The target is the RadC-like JAB domain-containing protein from Daejeonella, possibly a single domain of it.

Target sequence: MKKVSDIKIIYTPKIKHSKLPEIFSAHEAHLLFRKSWDIGKLYLVEQFKAMYLNSNGKVLGIYEISSGGLTYTQVDTRLIFLGAIKCCATSIILAHNHPSGNREPSDSDLRITRRLKEAGRLLEINIWDHLIITPEGYTSMRVSKIIR

Starting minibinder sequence: GYLVKVIGKLKKLFKFYGPDSTEEEMQEFVEAILEAFKDDEGYEKIKEAIKKLYEEYLERKRRLQ

Here is the predicted structure of the unmutated complex.
């Protein structure tokens, strides 16, 4: 497996010297993810990102789990929680993109989300949502009642 | 405080993933943890805790074989 030492929190919102952004909805999370996303990669390859939040809903960072054309099946879910522990997050919002424009979650999307929620319960880290981002829009699994 | 909470969560994470992982996968995970915390003030204590957990994992694996 590739070294995980290259894991970095790749996005602090454009607010450089002011307070951290707060997220209160799937739509707000989506806008922030889209702003953080390399536009070329959004249309070309699947990528998986995690947004880490504190108990007040403030974004601590956005972590890129996979880059450079890695498939969703190569996402190491252990690294998602390692990042959360390192930045002291209490909540995570997940996102990955479908360059094809298909907004529907796959069975593997559902399985990984359930697995992450299970581990999160043990770690007291809430998986708040999982967004599927497409060139033209997004699906929130929580708003769509696909997950609770 | 901080260090105790971090180590506690790392222990839970290690125990959650360990049973379904090969020795090689867990060794890679140990390396990932050490690399992620290498510049942390409490690194030496994190390193000691994780190495102990890995040794316990190996001992458990050998007994089940």
């Amino acid at each position: 497996m590739k070294k995980v030492s290259d894991i970095k929190i790749i996005y602090t919102p454009k607010i450089k010297h002011s307070k951290l952004p707060e997220i209160f909805s799937a739509h707000e999370a989506h806008l922030l993810f889209r702003k953080s996303w390399d536009i070329g990669k959004l249309y070309l390859v699947e990528q998986f990102k995690a947004m880490y939040l504190n108990s007040n809903g403030k974004v601590l960072g956005i972590y890129e789990i996979s880059s450079g054309g890695l498939t969703y099946t190569q996402v190491d879910t252990r690294l998602i929680f390692l990042g959360a522990i390192k930045c002291c997050a209490t909540s995570i919002i997940l996102a990955h993109n479908h360059p094809s424009g298909n907004r529907e979650p796959s069975d593997s999307d559902l399985r990984i989300t359930r697995r992450l929620k299970e581990a999160g319960r043990l770690l007291e880290i809430n998986i708040w949502d999982h967004l599927i981002i497409t060139p033209e829009g997004y699906t929130s699994m929580r708003v769509s009642k696909i997950i609770r | 405080g901080y260090l105790v909470k971090v180590i506690g969560k790392l222990k839970k994470l290690f125990k959650f993933y360990g049973p379904d992982s090969t020795e090689e996968e867990m060794q890679e995970f140990v390396e990932a943890i050490l690399e992620a915390f290498k510049d942390d003030e409490g690194y030496e204590k994190i390193k000691e805790a994780i190495k102990k957990l890995y040794e316990e994992y190996l001992e458990r694996k050998r007994r089940l074989q």

All structures and effects on binding are computed, and none comes from experiment.

The first design carries K15V, in binder helix 1, where Lys15 has no lasting contact with the target. Predicted binding is essentially unchanged, so the starting sequence remains the baseline. Val15 is equally uninvolved, and a few added contacts elsewhere bring no clear benefit.

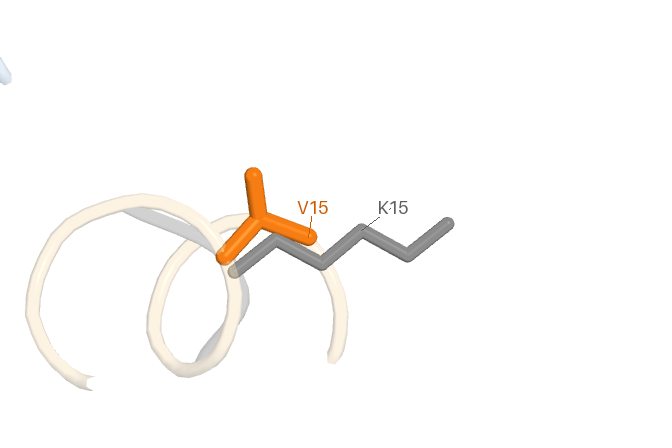
K15V, with no target residue near enough to draw; close-ups show the old side chain in gray, the new one in orange and target residues in blue. In every panel, a dashed line is a polar contact in that particular model; the discussion ignores those that don't recur across predictions.

L13H/F16Y/E35T/A36S alters both interface helices. Binder Leu13 lies against target Phe81 and Leu123, and binder Phe16 against target Arg115, Glu118, Ala119 and Leu122. In helix 2, Glu35 is uninvolved, while Ala36 meets target Leu82 and forms a backbone hydrogen bond to target Lys86. The result is a large predicted loss, with no reliable binding mode. A polar histidine among hydrophobic target residues is a plausible cause, but the mutations cannot be separated.

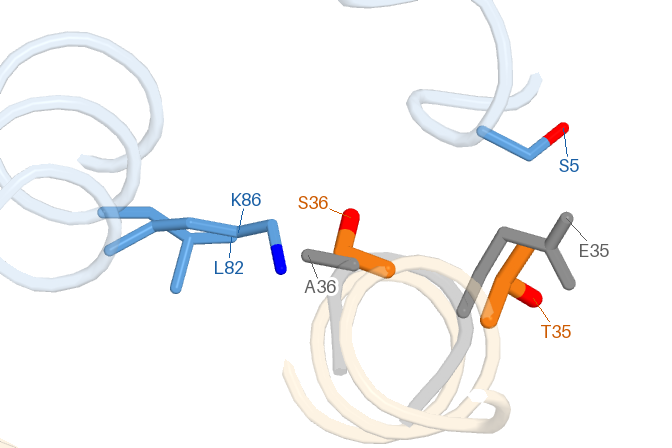
A36S and E35T overlaid on the baseline pose, with target Ser5, Leu82 and Lys86.

In V6I/A32E/I50L/R60K, binder Val6 starts against target Ile85 and binder Ala32 grazes target Leu79 and Leu82; the helix 3 residues Ile50 and Arg60 make no steady contact. There is no appreciable predicted change, and the baseline stands. Ile6 keeps the target Ile85 contact and Glu32 reaches target Leu79. The other two mutations are conservative and stay off the interface.

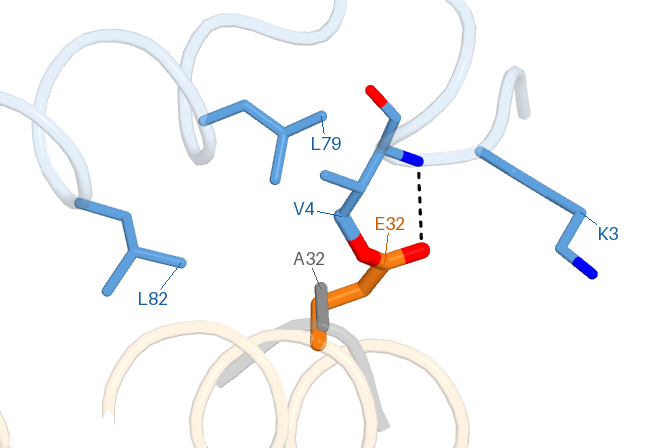
A32E with target Lys3, Val4, Leu79 and Leu82.

Y2L/F16Y/D20Q/M26Q again changes binder Phe16. It also replaces Tyr2, which rests on target Cys88, Asp20, which forms a salt bridge with target Arg115, and Met26, which brushes target Arg78. A large loss is predicted, and the binder cannot be placed with confidence. Weakening contacts at both ends of helix 1 may contribute, though no mutation is isolated.

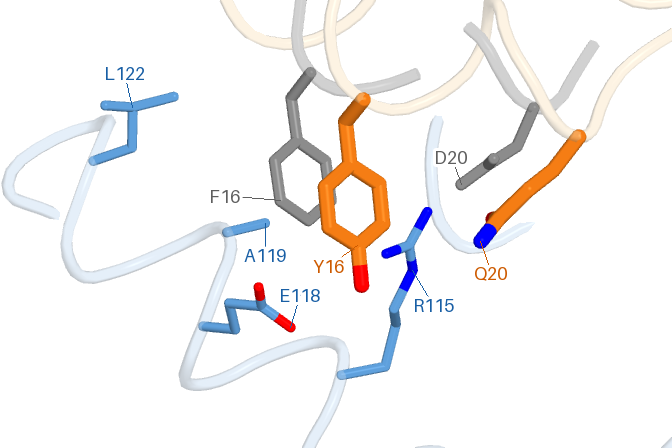
F16Y and D20Q overlaid on the baseline pose, with target Arg115, Glu118, Ala119 and Leu122.

The next design is Y17Q/F29H/A32Y/A36R. Binder Tyr17 hydrogen-bonds to target Thr77 and lies against it and Arg78. Binder Phe29 also covers target Arg78, while Ala32 and Ala36 sit by target Leu82. This set gives a large predicted loss and no dependable complex. Possible causes are the replacement of both aromatic residues around target Arg78 and a bulky positive charge near target Lys86.

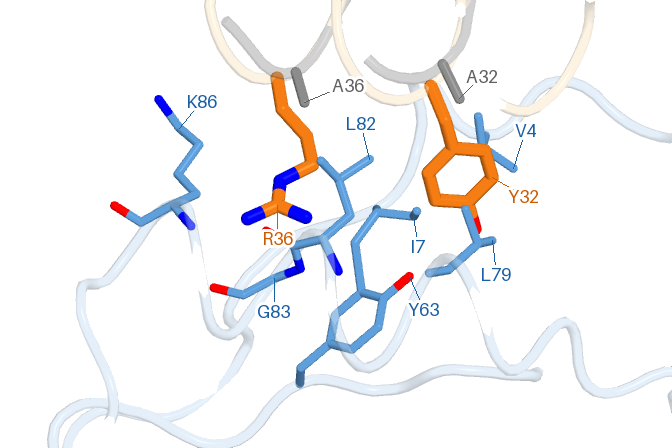
A32Y and A36R overlaid on the baseline pose, with target residues including Val4, Leu79, Leu82 and Lys86.

F16N alone replaces the ring that spans target Arg115, Glu118, Ala119 and Leu122. Predicted binding holds level, and the baseline is kept. Asn16 only skims target Ala119 and Leu122, and the binder's Asp20 salt bridge disappears, but binder Leu13 picks up target Leu82 and Ile85. That shift may compensate, and the ring appears dispensable despite its broad contact.

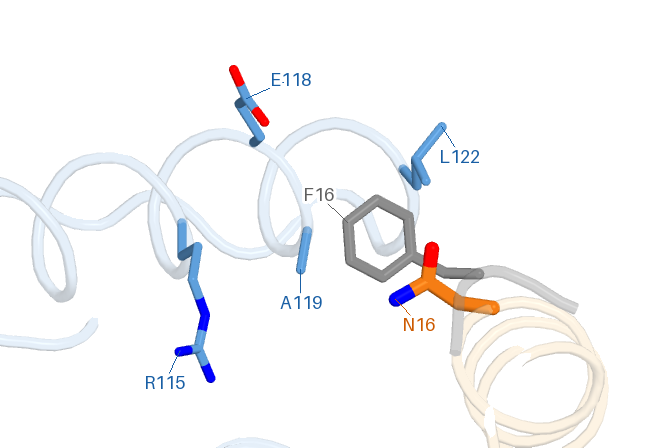
F16N with target Arg115, Glu118, Ala119 and Leu122.

E25Q/A32Y/A36V/F37Y lies wholly in helix 2. Binder Glu25 has a backbone hydrogen bond to target Arg78, Ala32 and Ala36 border target Leu82, and Phe37 leans on target Lys86. The prediction shows neither gain nor loss, and nothing is carried forward. Gln25 keeps the hydrogen bond, and Val36 and Tyr37 stay against target Lys86. Tyr32 spreads over target Val4, Ile7, Ile9, Leu79 and Leu82, so this region has room for a large side chain, although the added contact yields no net benefit here.

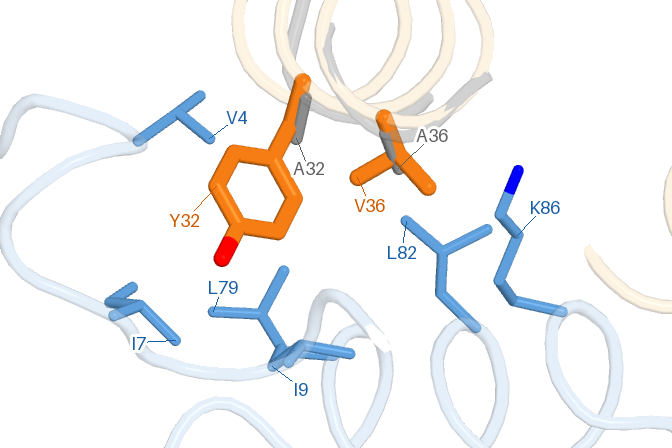
A32Y and A36V with target Val4, Ile7, Ile9, Leu79, Leu82 and Lys86.

M26Y/A32G changes two marginal contacts, binder Met26 with target Arg78 and binder Ala32 with target Leu79 and Leu82. The predicted loss is large. Tyr26 makes no stable contact, and Gly32 only grazes target Val4. These small differences hardly explain the outcome; glycine may destabilize helix 2, but it is not tested alone.

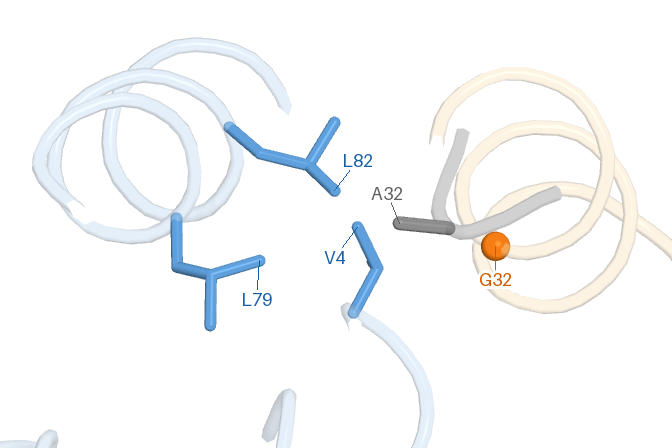
A32G with target Val4, Leu79 and Leu82.

A32L by itself enlarges the alanine that lightly touches target Leu79 and Leu82. It produces a predicted gain and becomes the baseline. Leu32 settles against target Leu79, binder Phe29 extends to target Leu82, and binder Glu28 forms a salt bridge with target Arg78, while the binder's Asp20 salt bridge and Ala36 packing are lost. Leucine probably helps seat helix 2 on this hydrophobic patch.

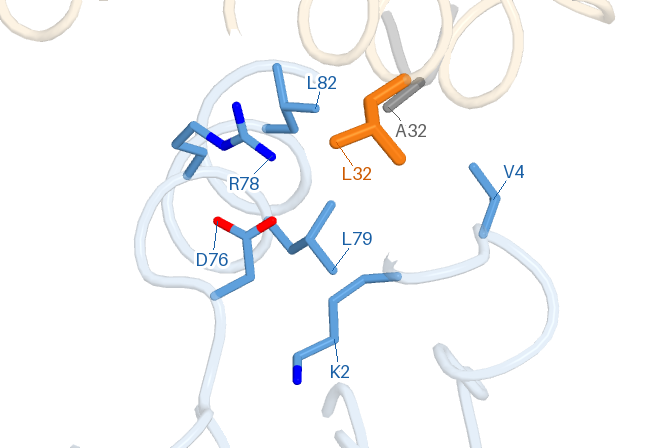
A32L with target residues including Val4, Arg78, Leu79 and Leu82.

E25R reverses the charge of the binder residue whose backbone hydrogen-bonds to target Arg78. A predicted loss follows, and the mutation is dropped. The hydrogen bond survives, but Arg25 puts a positive charge close to target Arg78. Repulsion is the likely reason, consistent with the earlier tolerance of neutral glutamine.

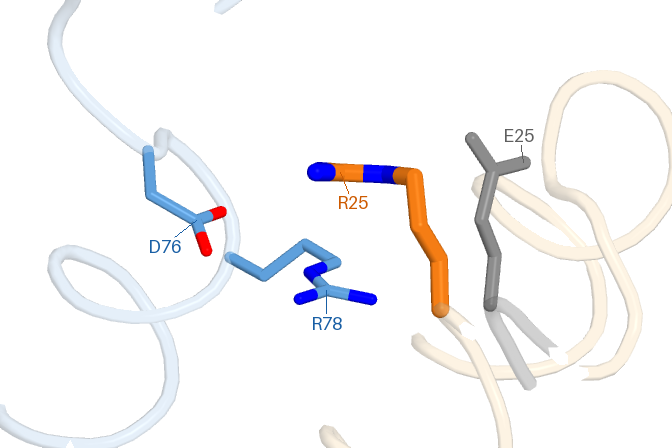
E25R with target Asp76 and Arg78.

F16Y/P19E pairs a change to the ring over target Arg115, Glu118, Ala119 and Leu122 with one at binder Pro19, which has no regular partner. The pair yields a predicted gain and joins A32L in the baseline. Tyr16 retains only target Ala119 and Leu122, and Glu19 stays free. Elsewhere, binder Tyr2 hydrogen-bonds to the target Lys86 backbone and binder Leu13 reaches target Ile85. Helix 1 may sit better, through either mutation. F16Y is therefore unlikely to explain the earlier losses by itself.

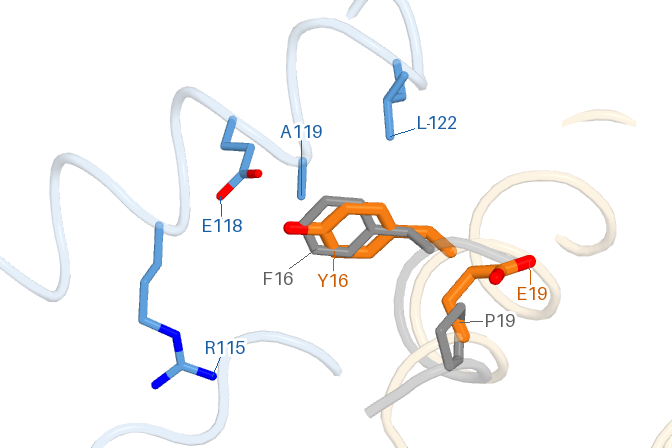
F16Y and P19E with target Arg115, Glu118, Ala119 and Leu122.

K5Q/F37L replaces binder Lys5, which has no persistent contact, and binder Phe37, which lies along target Lys86. This brings a large predicted loss, leaving the baseline in place. Leu37 still meets target Lys86, but the new contacts of binder Tyr2 and Leu13 vanish. A ring at position 37 may support this end of the interface, which fits the tolerance of tyrosine, although K5Q could also contribute.

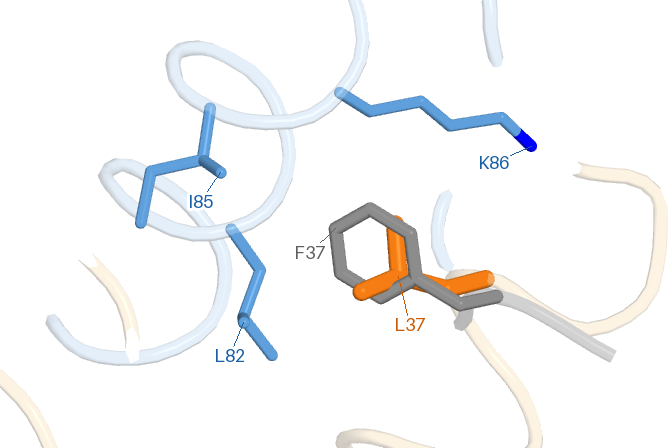
F37L with target Leu82, Ile85 and Lys86.

L10F/Y16D/F29H/F37Y changes binder Leu10 on target Ile85, Tyr16 on target Ala119 and Leu122, Phe29 on target Arg78 and Leu82, and Phe37 on target Lys86. The model predicts a large loss and finds no trustworthy pose. Asp16 would place a charge by nonpolar residues and near target Glu118, and His29 would make a packing position more polar. Either could be responsible.

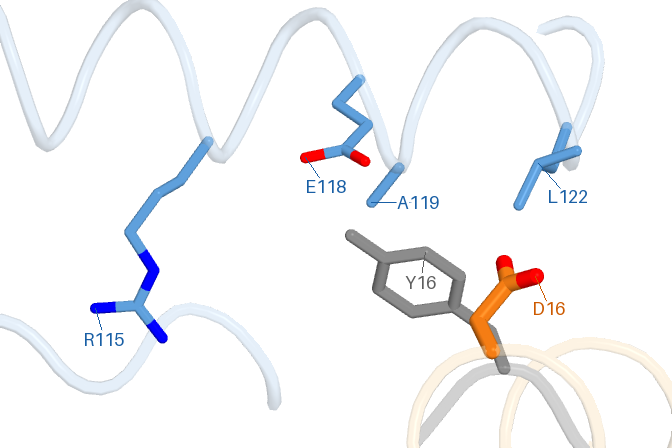
Y16D overlaid on the baseline pose, with target Arg115, Glu118, Ala119 and Leu122.

In K9M/L10F/Y16H/E25K, binder Lys9 and Leu10 both start against target Ile85, with Lys9 also hydrogen-bonded to the target Leu123 backbone. Binder Tyr16 covers target Ala119 and Leu122, and Glu25 now only brushes target Arg78. The outcome is a predicted loss, and the baseline is retained. Met9 contacts target Ile85 and Ile125, Phe10 contacts target Leu82 and Ile85, and His16 keeps the tyrosine's partners. The added packing may be outweighed by the lost hydrogen bonds of binder Lys9 and Tyr2, or by Lys25, whose backbone bonds to target Arg78 but whose charge repeats that of Arg25.

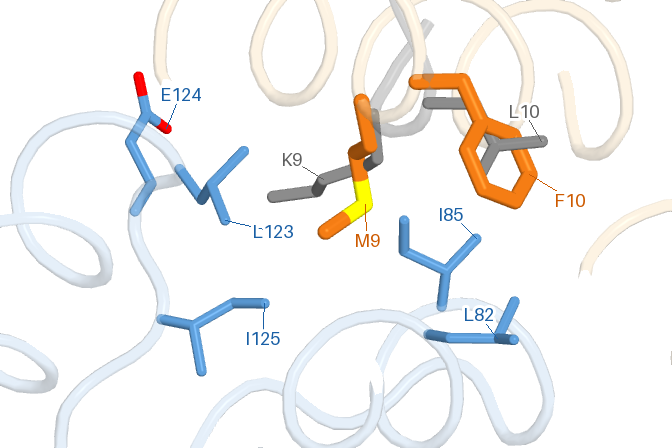
K9M and L10F with target Leu82, Ile85, Leu123, Glu124 and Ile125.

K9G/F29L/L32A/I33T shrinks binder Lys9 by target Ile85 and Leu123, Phe29 on target Arg78 and Leu82, Leu32 on target Leu79, and Ile33 on target Leu82. Together they give a predicted gain and form the new baseline. Gly9 and Ala32 make only glancing contacts, Leu29 keeps target Arg78, and Thr33 keeps target Leu82. Binder Lys12 gains a salt bridge with target Glu124, while binder Val6 loses target Ile85 and binder Leu13 loses target Phe81. The salt bridge may help, but the contacts do not fully explain the gain. Leu32 is evidently unnecessary in this combination.

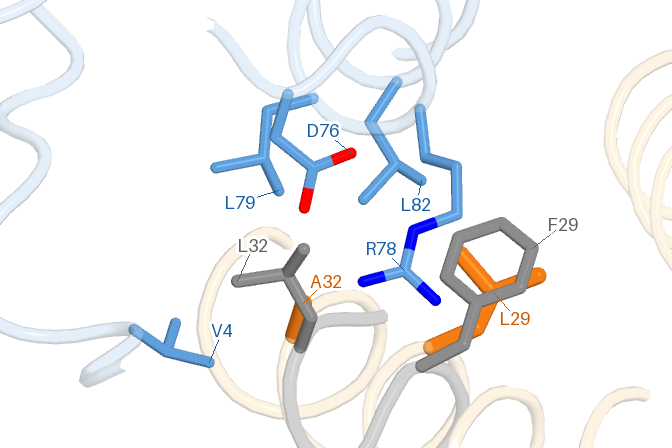
L32A and F29L with target Val4, Asp76, Arg78, Leu79 and Leu82.

L10M/Y17W/L29V/F37V replaces binder Leu10 on target Ile85, Tyr17 at target Thr77 and Arg78, Leu29 on target Arg78, and Phe37 on target Lys86. A large predicted loss results, with no credible placement of the binder. Tryptophan lacks the hydroxyl available to bond with target Thr77, and the valines are shorter and less suited to helices. Any of these changes may contribute.

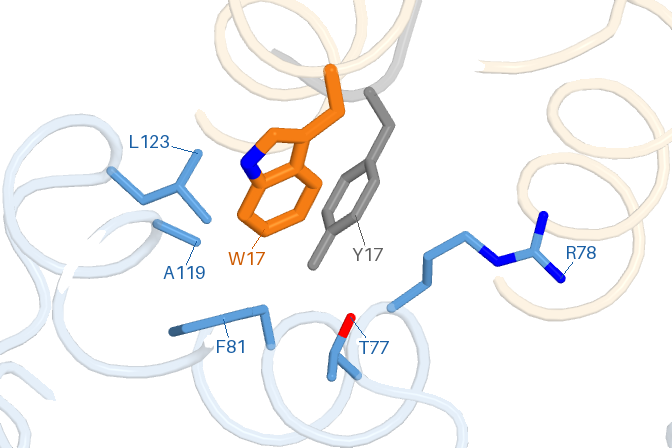
Y17W overlaid on the baseline pose, with target Thr77, Arg78, Phe81, Ala119 and Leu123.

The best design overall is thus K9G/F16Y/P19E/F29L/I33T, with position 32 back to alanine. It has a confidently modelled interface and a large predicted gain over the start.

Final sequence: GYLVKVIGGLKKLFKYYGEDSTEEEMQELVEATLEAFKDDEGYEKIKEAIKKLYEEYLERKRRLQ

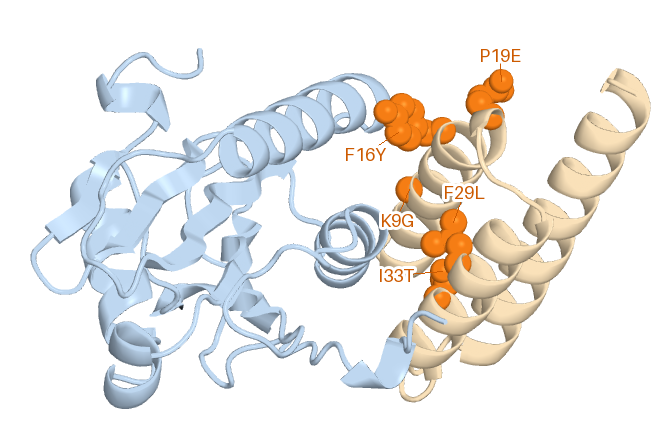
The final complex, with the target in pale blue, the binder in pale orange and side chains that differ from the start as orange spheres.

The predictions favor hydrophobic cover of target Leu82 and Ile85, supplied by binder Leu10 and Leu13, with the smaller Thr33 alongside. Around target Arg78 they favor Tyr17, which also hydrogen-bonds to target Thr77, a nonpolar residue such as leucine at 29, and glutamates at 25 and 28. Target Lys86 is held by binder Phe37, a salt bridge from Asp40, and hydrogen bonds involving Tyr2 and the Ala36 backbone. Binder Lys12 pairs with target Glu124. Position 16, facing target Ala119 and Leu122, accepts aromatic or small neutral side chains, and position 32 accepts several sizes depending on its neighbors.

The clearest feature to avoid is a positive charge at binder position 25. Histidine at 13 or 29, aspartate at 16, glycine at 32, replacement of Tyr17 and loss of the ring at 37 also accompany large predicted losses, but only in combination with other mutations, so their individual effects remain uncertain.